Engineer: The target is a molecular chaperone from an unclassified Anaerocolumna, possibly just one domain of it.

Target sequence: MEEKTLREQQMEALEELDNYLNRLLPAVKSIINELRGEKRADTDELFQAITNGINWTIEVLNRTMEIINESGDAIDKENINIAINKLSISIKEHDDLDKAMVLEKYILPFLSTLKSRIQIVTNIAI

Starting nanobody, numbered sequentially along the chain: QVQLQESGGGLVQPGGSLRLSCAASGTSLKWSNLGWYRQAPGKERELVASIFPASSTSYAESVEGRFTISRDNVKNTLYLQMNSLKPEDTAMYYCRDEFDRSWGQGTQVTVSS

Modelled complex:
Amino acid sequence: MEEKTLREQQMEALEELDNYLNRLLPAVKSIINELRGEKRADTDELFQAITNGINWTIEVLNRTMEIINESGDAIDKENINIAINKLSISIKEHDDLDKAMVLEKYILPFLSTLKSRIQIVTNIAI
Amino acid sequence: QVQLQESGGGLVQPGGSLRLSCAASGTSLKWSNLGWYRQAPGKERELVASIFPASSTSYAESVEGRFTISRDNVKNTLYLQMNSLKPEDTAMYYCRDEFDRSWGQGTQVTVSS
Repeated sequence: MEEKTLREQQMEALEELDNYLNRLLPAVKSIINELRGEKRADTDELFQAITNGINWTIEVLNRTMEIINESGDAIDKENINIAINKLSISIKEHDDLDKAMVLEKYILPFLSTLKSRIQIVTNIAI
Repeated sequence: QVQLQESGGGLVQPGGSLRLSCAASGTSLKWSNLGWYRQAPGKERELVASIFPASSTSYAESVEGRFTISRDNVKNTLYLQMNSLKPEDTAMYYCRDEFDRSWGQGTQVTVSS
């Protein structure tokens, strides 16, 4: 039986993350509007699902950072830490407008950049 | 139209086991973040277990080590194996795609001596 190398395992994880981001990105965009406007009865549950998805995304990224940044430092770990800290503060303060701002200004650009970078490093056809 | 159907609940004694099933139609569960939730009488609904693509799992502290979430992509079905059940596990159990925002009828689990 063929055994997968570490690099092959990391590439598979990035392809799965790419597919997951197809669902996470629209959810983040939707929750931003809800947090600024008229919340639904399940908005807070969706927000929790989004934060869980962000945490999982970062776990995958941490295991694959060397591949993601092979051709230069496309993803800066310090900027990720800043974004996560700001999100944590907005959650502790229960501040919906701050949550929306953090998601829009820090989280969404990070996720969008990550998705583009994954497609480059996995050689997924455009 | 996406539909999720929970089953497998029932009455069980403390220390017993149950396996819940969640059959999906209208969408593939393969690329979804999926979860089991529960709602006990008079309490808010809480996430019990979740599974991400590549079988990454997460559990609420109260069930860790006792419950196991799994997915069969061929049957398009999500499972929750519940072992060492306690009276505080009594609740209506729901499965959901975490981004789909709709809820099924659930399946009742009752743990009583």

Analyst: All structures and binding outcomes here are computed predictions, with no experiment behind them.

Engineer: If the binder carried p.Pro53Arg+p.Arg101Gly, would its binding get stronger?

Analyst: No, it is predicted to weaken greatly, with no reliable pose. In the starting binder, CDR2's Pro53 rests against target Tyr20 and Trp56, while CDR3's Arg101 forms salt bridges with target Glu34 and Asp42. Either loss could be responsible.

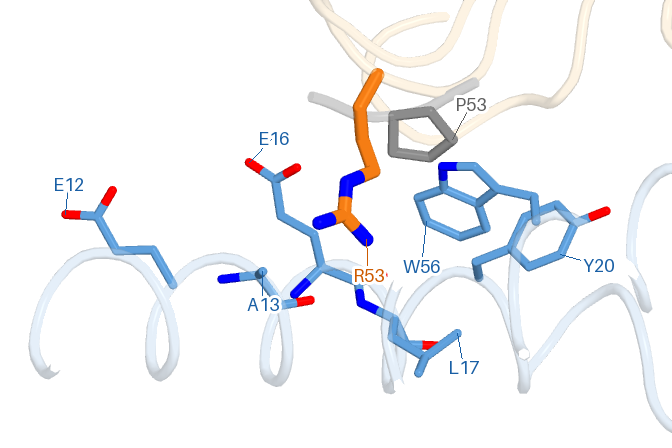
p.Pro53Arg overlaid on the earlier pose near target Glu16, Tyr20 and Trp56, with the old side chain gray, the new one orange and target residues blue. Each close-up shows one of several predicted models, with close polar atoms joined by dashes; the description keeps to bonds found in a majority of the models.

Engineer: Does p.Trp31Tyr improve or worsen binding?

Analyst: It improves predicted binding and becomes the baseline. Both rings at this CDR1 position lie against target Glu16 and Asn19, while binder Asn33 and Glu98 lose packing. The contacts don't explain the gain.

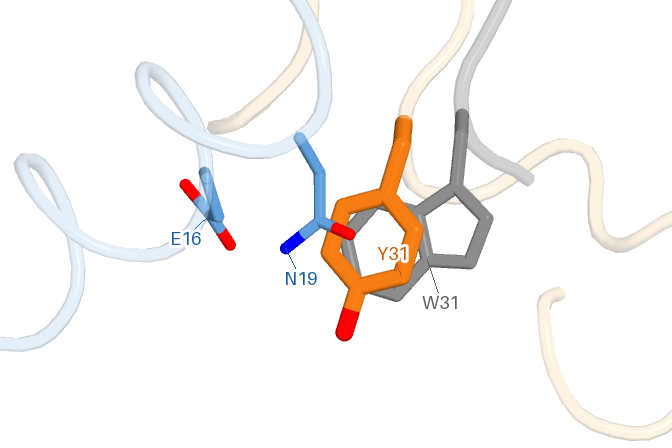
p.Trp31Tyr beside target Glu16 and Asn19.

Engineer: How does p.Arg101Asp alter recognition of the target?

Analyst: Predicted recognition worsens sharply, and no dependable pose emerges. Aspartate would put a negative charge where arginine pairs with target Glu34 and Asp42. That patch probably needs a positive partner, despite the target's own Arg40 nearby.

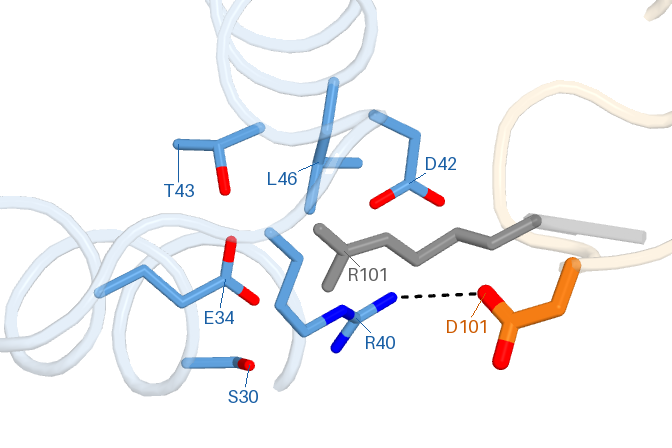
p.Arg101Asp with target Glu34, Arg40, Asp42 and Leu46.

Engineer: I need a binder at least as good as the baseline. Does p.Ala54Lys clear that bar?

Analyst: No, it falls short in the prediction. In CDR2, Ala54 hydrogen-bonds through its backbone to target Glu16. Lysine merely leans against that glutamate, losing the bond without gaining a salt bridge. A long side chain may sit poorly here.

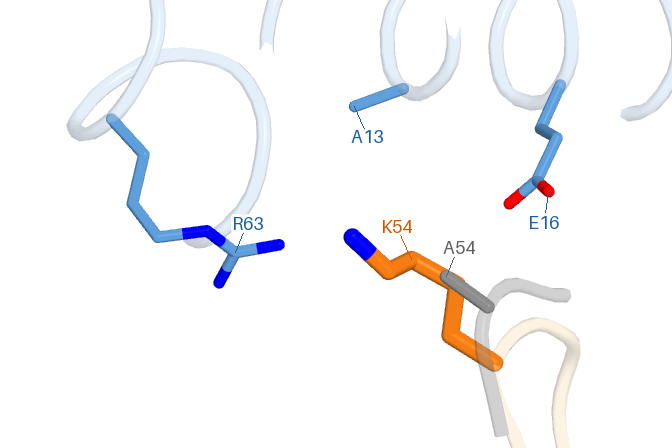
p.Ala54Lys near target Ala13, Glu16 and Arg63.

Engineer: Would p.Phe99Tyr likely compromise the binder's hold?

Analyst: Unlikely; the predicted hold stays about the same, and we keep Phe99. This CDR3 ring nestles among target Tyr20, Arg23, Leu24, Ala27, Ala49 and Ile50. Tyrosine preserves that packing and adds hydrogen bonds to Tyr20 and the Ala49 backbone. Losses elsewhere, including binder Ala54's bond, may offset them.

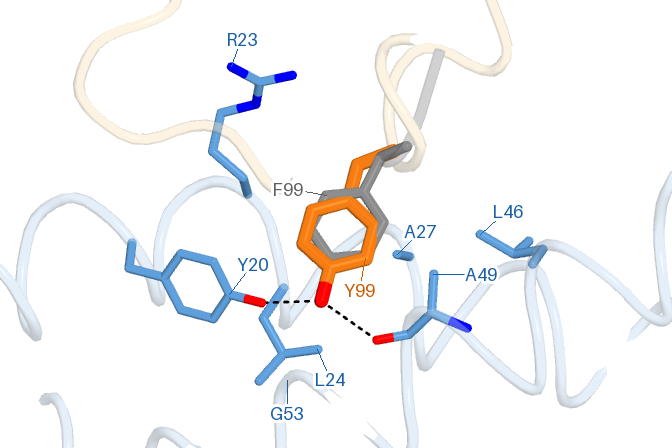
p.Phe99Tyr among target Tyr20, Arg23, Leu24, Ala27 and Ala49.

Engineer: Would p.Ser28Ile+p.Phe52Leu strengthen binding?

Analyst: Yes, predicted binding strengthens, and both substitutions join the baseline. In CDR1, Ile28 grazes target Arg23, where serine had no steady contact. In CDR2, Leu52 keeps phenylalanine's packing against target Asn52 and Trp56 but gives up Tyr20 and Gly53. Binder Asn33 and Pro53 gain hydrogen bonds, so the loops may settle better, though neither substitution can be credited alone.

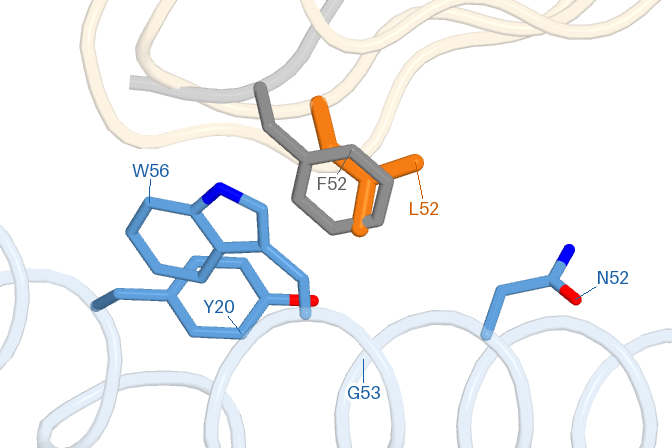
p.Phe52Leu with target Tyr20, Asn52, Gly53 and Trp56.

Engineer: Can you tell me whether p.Asn33Trp+p.Asp100Trp improves or worsens binding?

Analyst: It worsens predicted binding by a wide margin. CDR1's Asn33 hydrogen-bonds to the backbone of target Ala49; tryptophan instead presses against target Asn52, Gly53 and Trp56. Binder Pro53 and Ala54 lose their backbone bonds, which suggests crowding of CDR2. CDR3 position 100 only brushes target Arg23 either way, but could still contribute.

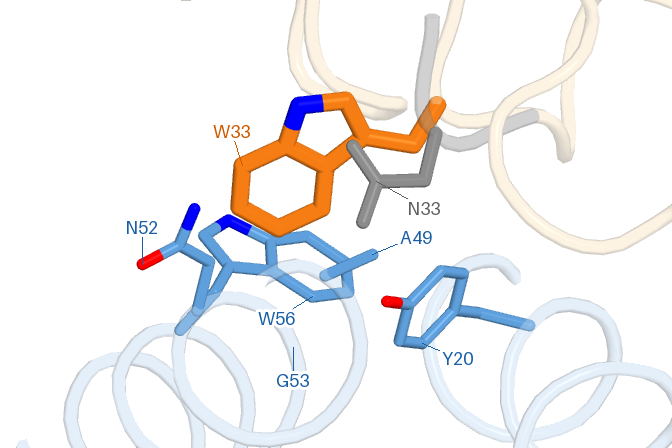
p.Asn33Trp near target Ala49, Asn52, Gly53 and Trp56.

Engineer: What does p.Tyr31Met do to recognition?

Analyst: Predicted recognition deteriorates greatly. Methionine keeps target Glu16 but leaves Asn19 for Tyr20 and Trp56, and binder Leu52 loses its contact with Trp56. The flexible chain may disturb its neighbours, and new salt bridges elsewhere don't compensate.

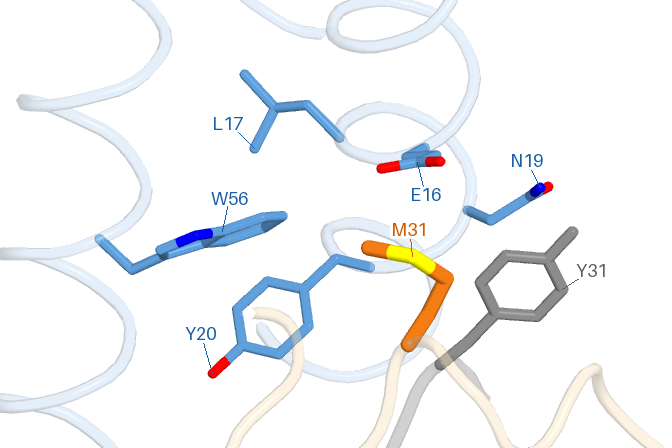
p.Tyr31Met with target Glu16, Asn19, Tyr20 and Trp56.

Engineer: Is p.Phe99Val+p.Arg101Lys at least as good as the baseline?

Analyst: No, it is predicted to fall far short, without a trustworthy pose. Valine probably underfills phenylalanine's pocket. Lysine keeps the charge but lacks arginine's broad guanidinium group for bridging target Glu34 and Asp42. This round cannot separate the two effects.

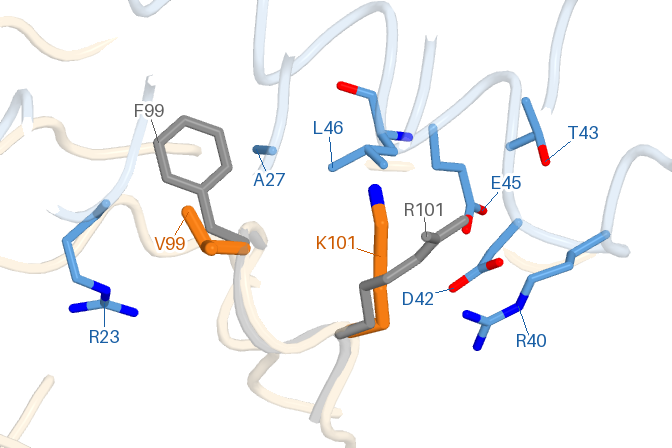
p.Phe99Val+p.Arg101Lys overlaid on the earlier pose near target Arg23, Ala27, Asp42 and Leu46.

Engineer: Would p.Phe99Asn loosen the hold?

Analyst: Yes, the predicted hold is much weaker. Asparagine retains target Arg23 but loses Tyr20, Leu24, Ala27, Ala49 and Ile50. A small polar side chain seems ill suited to this largely hydrophobic pocket.

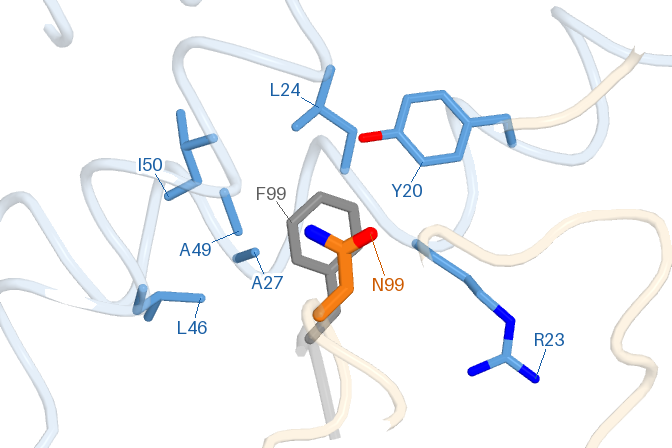
p.Phe99Asn among target Tyr20, Arg23, Leu24, Ala27 and Ile50.

Engineer: With p.Ala54Gly, would binding get stronger?

Analyst: No, predicted binding stays about the same, so Ala54 remains. Glycine makes the same backbone hydrogen bond to target Glu16, suggesting that alanine's methyl adds little.

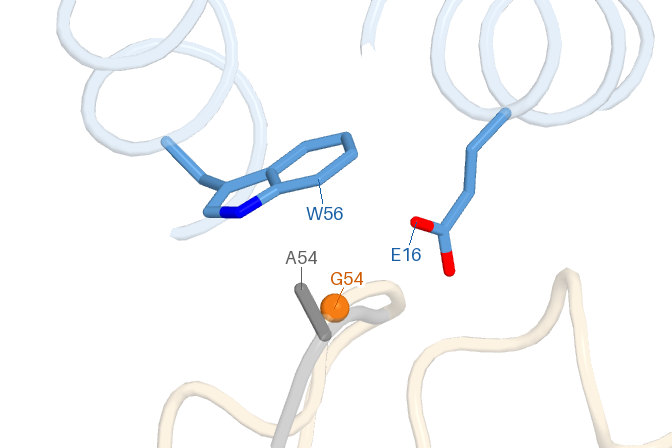
p.Ala54Gly near target Glu16 and Trp56.

Engineer: Does p.Tyr31Arg help or hurt binding?

Analyst: It hurts predicted binding. Arginine keeps tyrosine's contact with target Asn19 but neither packs against nor pairs with target Glu16. Binder Pro53 and Ala54 lose Glu16 too, so the ring may help organise this corner.

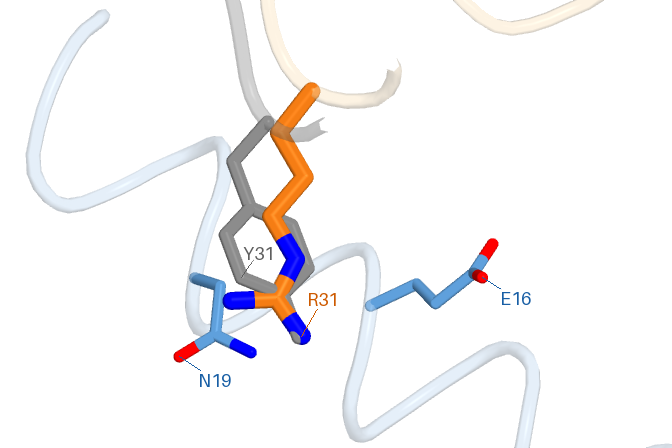
p.Tyr31Arg beside target Glu16 and Asn19.

Engineer: How does p.Asp97Glu+p.Arg101Glu change recognition?

Analyst: Predicted recognition is far worse, with no credible pose. CDR3's Asp97 forms a salt bridge with target Arg23, and glutamate keeps that charge while lengthening the chain. Glu101 would face target Glu34 and Asp42. Given p.Arg101Asp, that reversal is the likelier cause, though it isn't isolated here.

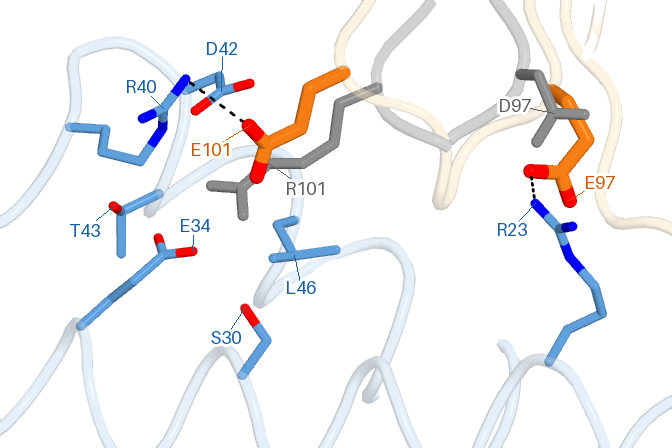
p.Asp97Glu+p.Arg101Glu with target Arg23, Glu34, Arg40 and Asp42.

Engineer: Does p.Lys30Arg+p.Ser56Tyr at least match the baseline?

Analyst: Yes, it is predicted to surpass it, and both substitutions carry forward. CDR1 position 30 only skims target Glu16 before and after. In CDR2, serine hardly reaches target Trp56, whereas tyrosine lies against both Trp56 and Glu59. That added surface is a plausible, unproven cause. Binder Tyr31 also gains packing against target Arg23, while binder Asp97 loses its salt bridge.

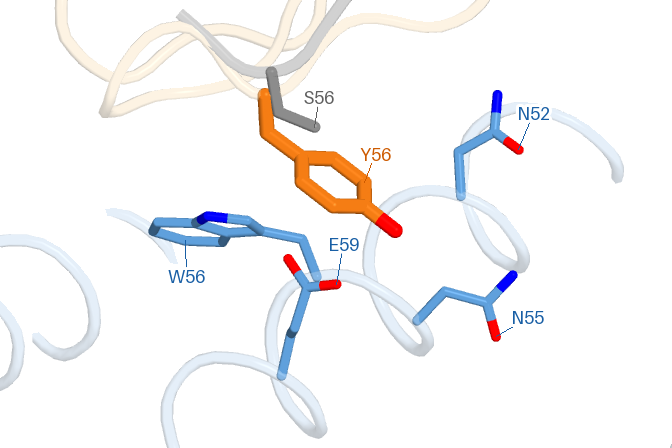
p.Ser56Tyr with target Asn55, Trp56 and Glu59.

Engineer: Is p.Tyr31Leu likely to compromise the hold?

Analyst: Yes, the predicted hold weakens. Tyr31 now lies along target Glu16, Asn19 and Arg23, with a backbone hydrogen bond to Arg23. Leucine makes only glancing contact with target Tyr20 and Arg23, and binder Asp97's restored salt bridge doesn't compensate. A flat ring seems to suit this helix surface better.

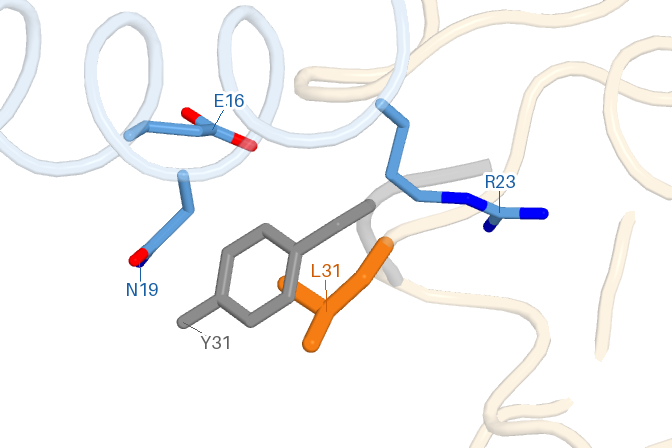
p.Tyr31Leu near target Glu16, Asn19 and Arg23.

Engineer: If the binder carried p.Ile28Pro+p.Phe99Ile, would it bind more strongly?

Analyst: No, it is expected to weaken. Proline loses the backbone hydrogen bond Ile28 now makes to target Arg23. Ile99 reaches only target Arg23 and Ala27, leaving most of the pocket untouched. Hydrophobicity alone may be insufficient there, but either substitution could contribute.

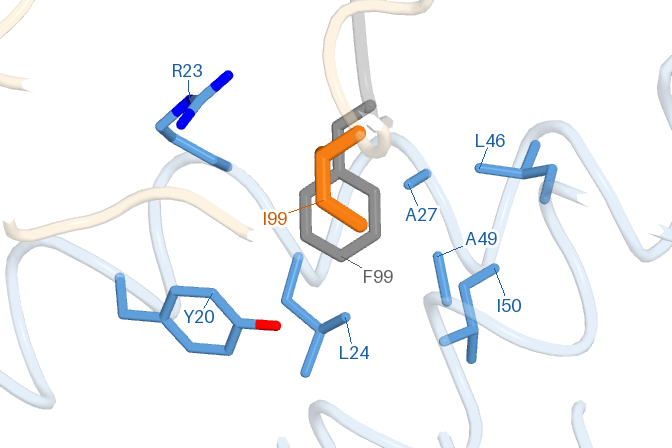
p.Phe99Ile among target Tyr20, Arg23, Leu24, Ala27 and Ile50.

Engineer: Does p.Asn33Ser improve or worsen binding to the target?

Analyst: It improves predicted binding and enters the baseline. Serine keeps the hydrogen bond asparagine now makes to target Tyr20, but sheds its packing there and its bond to the target Ala49 backbone. Other packing is lost too, so the contacts don't account for the gain. A smaller residue may simply fit more easily.

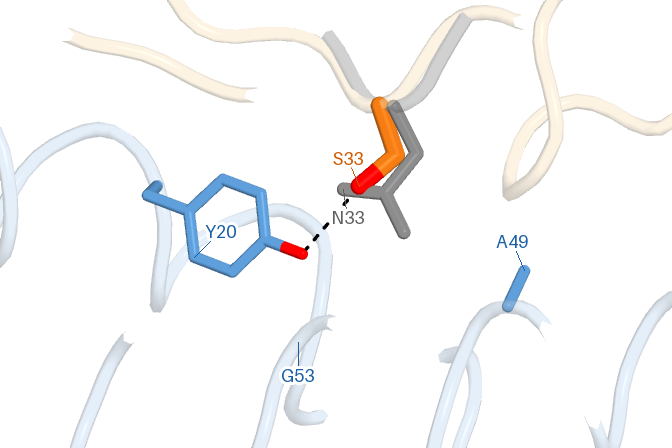
p.Asn33Ser near target Tyr20, Ala49 and Gly53.

Engineer: How does p.Asp100Thr affect recognition?

Analyst: Predicted recognition is essentially unchanged, and Asp100 stays. Neither side chain makes steady contact with the target, which probably explains the tolerance.

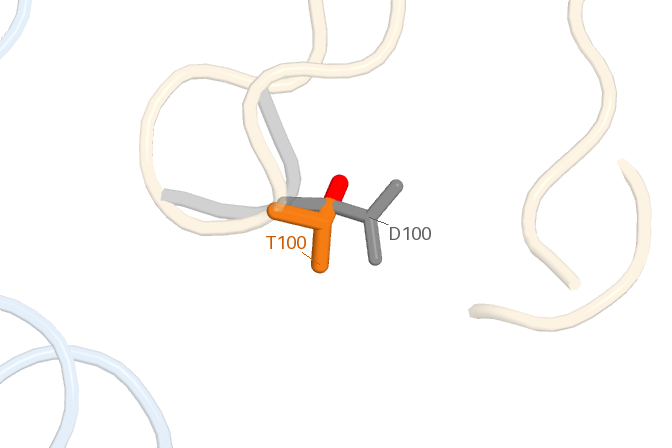
p.Asp100Thr, with no target residue close enough to be drawn.

Engineer: Which design is best overall?

Analyst: The one carrying p.Ser28Ile+p.Lys30Arg+p.Trp31Tyr+p.Asn33Ser+p.Phe52Leu+p.Ser56Tyr. Its modelled interface is confident, and its predicted binding is far better than the starting nanobody's.

Final sequence: QVQLQESGGGLVQPGGSLRLSCAASGTILRYSSLGWYRQAPGKERELVASILPASYTSYAESVEGRFTISRDNVKNTLYLQMNSLKPEDTAMYYCRDEFDRSWGQGTQVTVSS

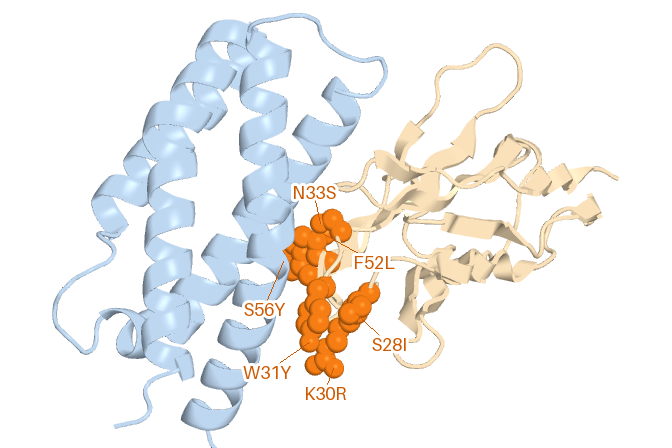
The final complex, with the target pale blue, the binder pale orange and side chains that differ from the start as orange spheres.

Engineer: What does this target want from a binder?

Analyst: The predictions favor two CDR3 anchors. Position 99 suits phenylalanine or tyrosine, filling the pocket around target Tyr20, Leu24, Ala27 and Ile50. Position 101 suits arginine, paired with target Glu34 and Asp42.

In CDR1, they favor an aromatic residue at 31, tyrosine over tryptophan, against target Glu16 and Asn19, and a small serine at 33 bonding to target Tyr20. In CDR2, binder Leu52, Pro53 and Tyr56 gather around target Trp56, with alanine or glycine at 54. The final model also shows salt bridges from binder Arg30, framework Arg45 and Arg96 to target Glu16, Glu45 and Asp42 respectively, though none is tested alone.

The predictions argue against an acid at binder position 101, asparagine at 99, methionine, arginine or leucine at 31, and lysine at 54. Valine or isoleucine at 99 and tryptophan at 33 also look unfavorable, but appear only in paired substitutions.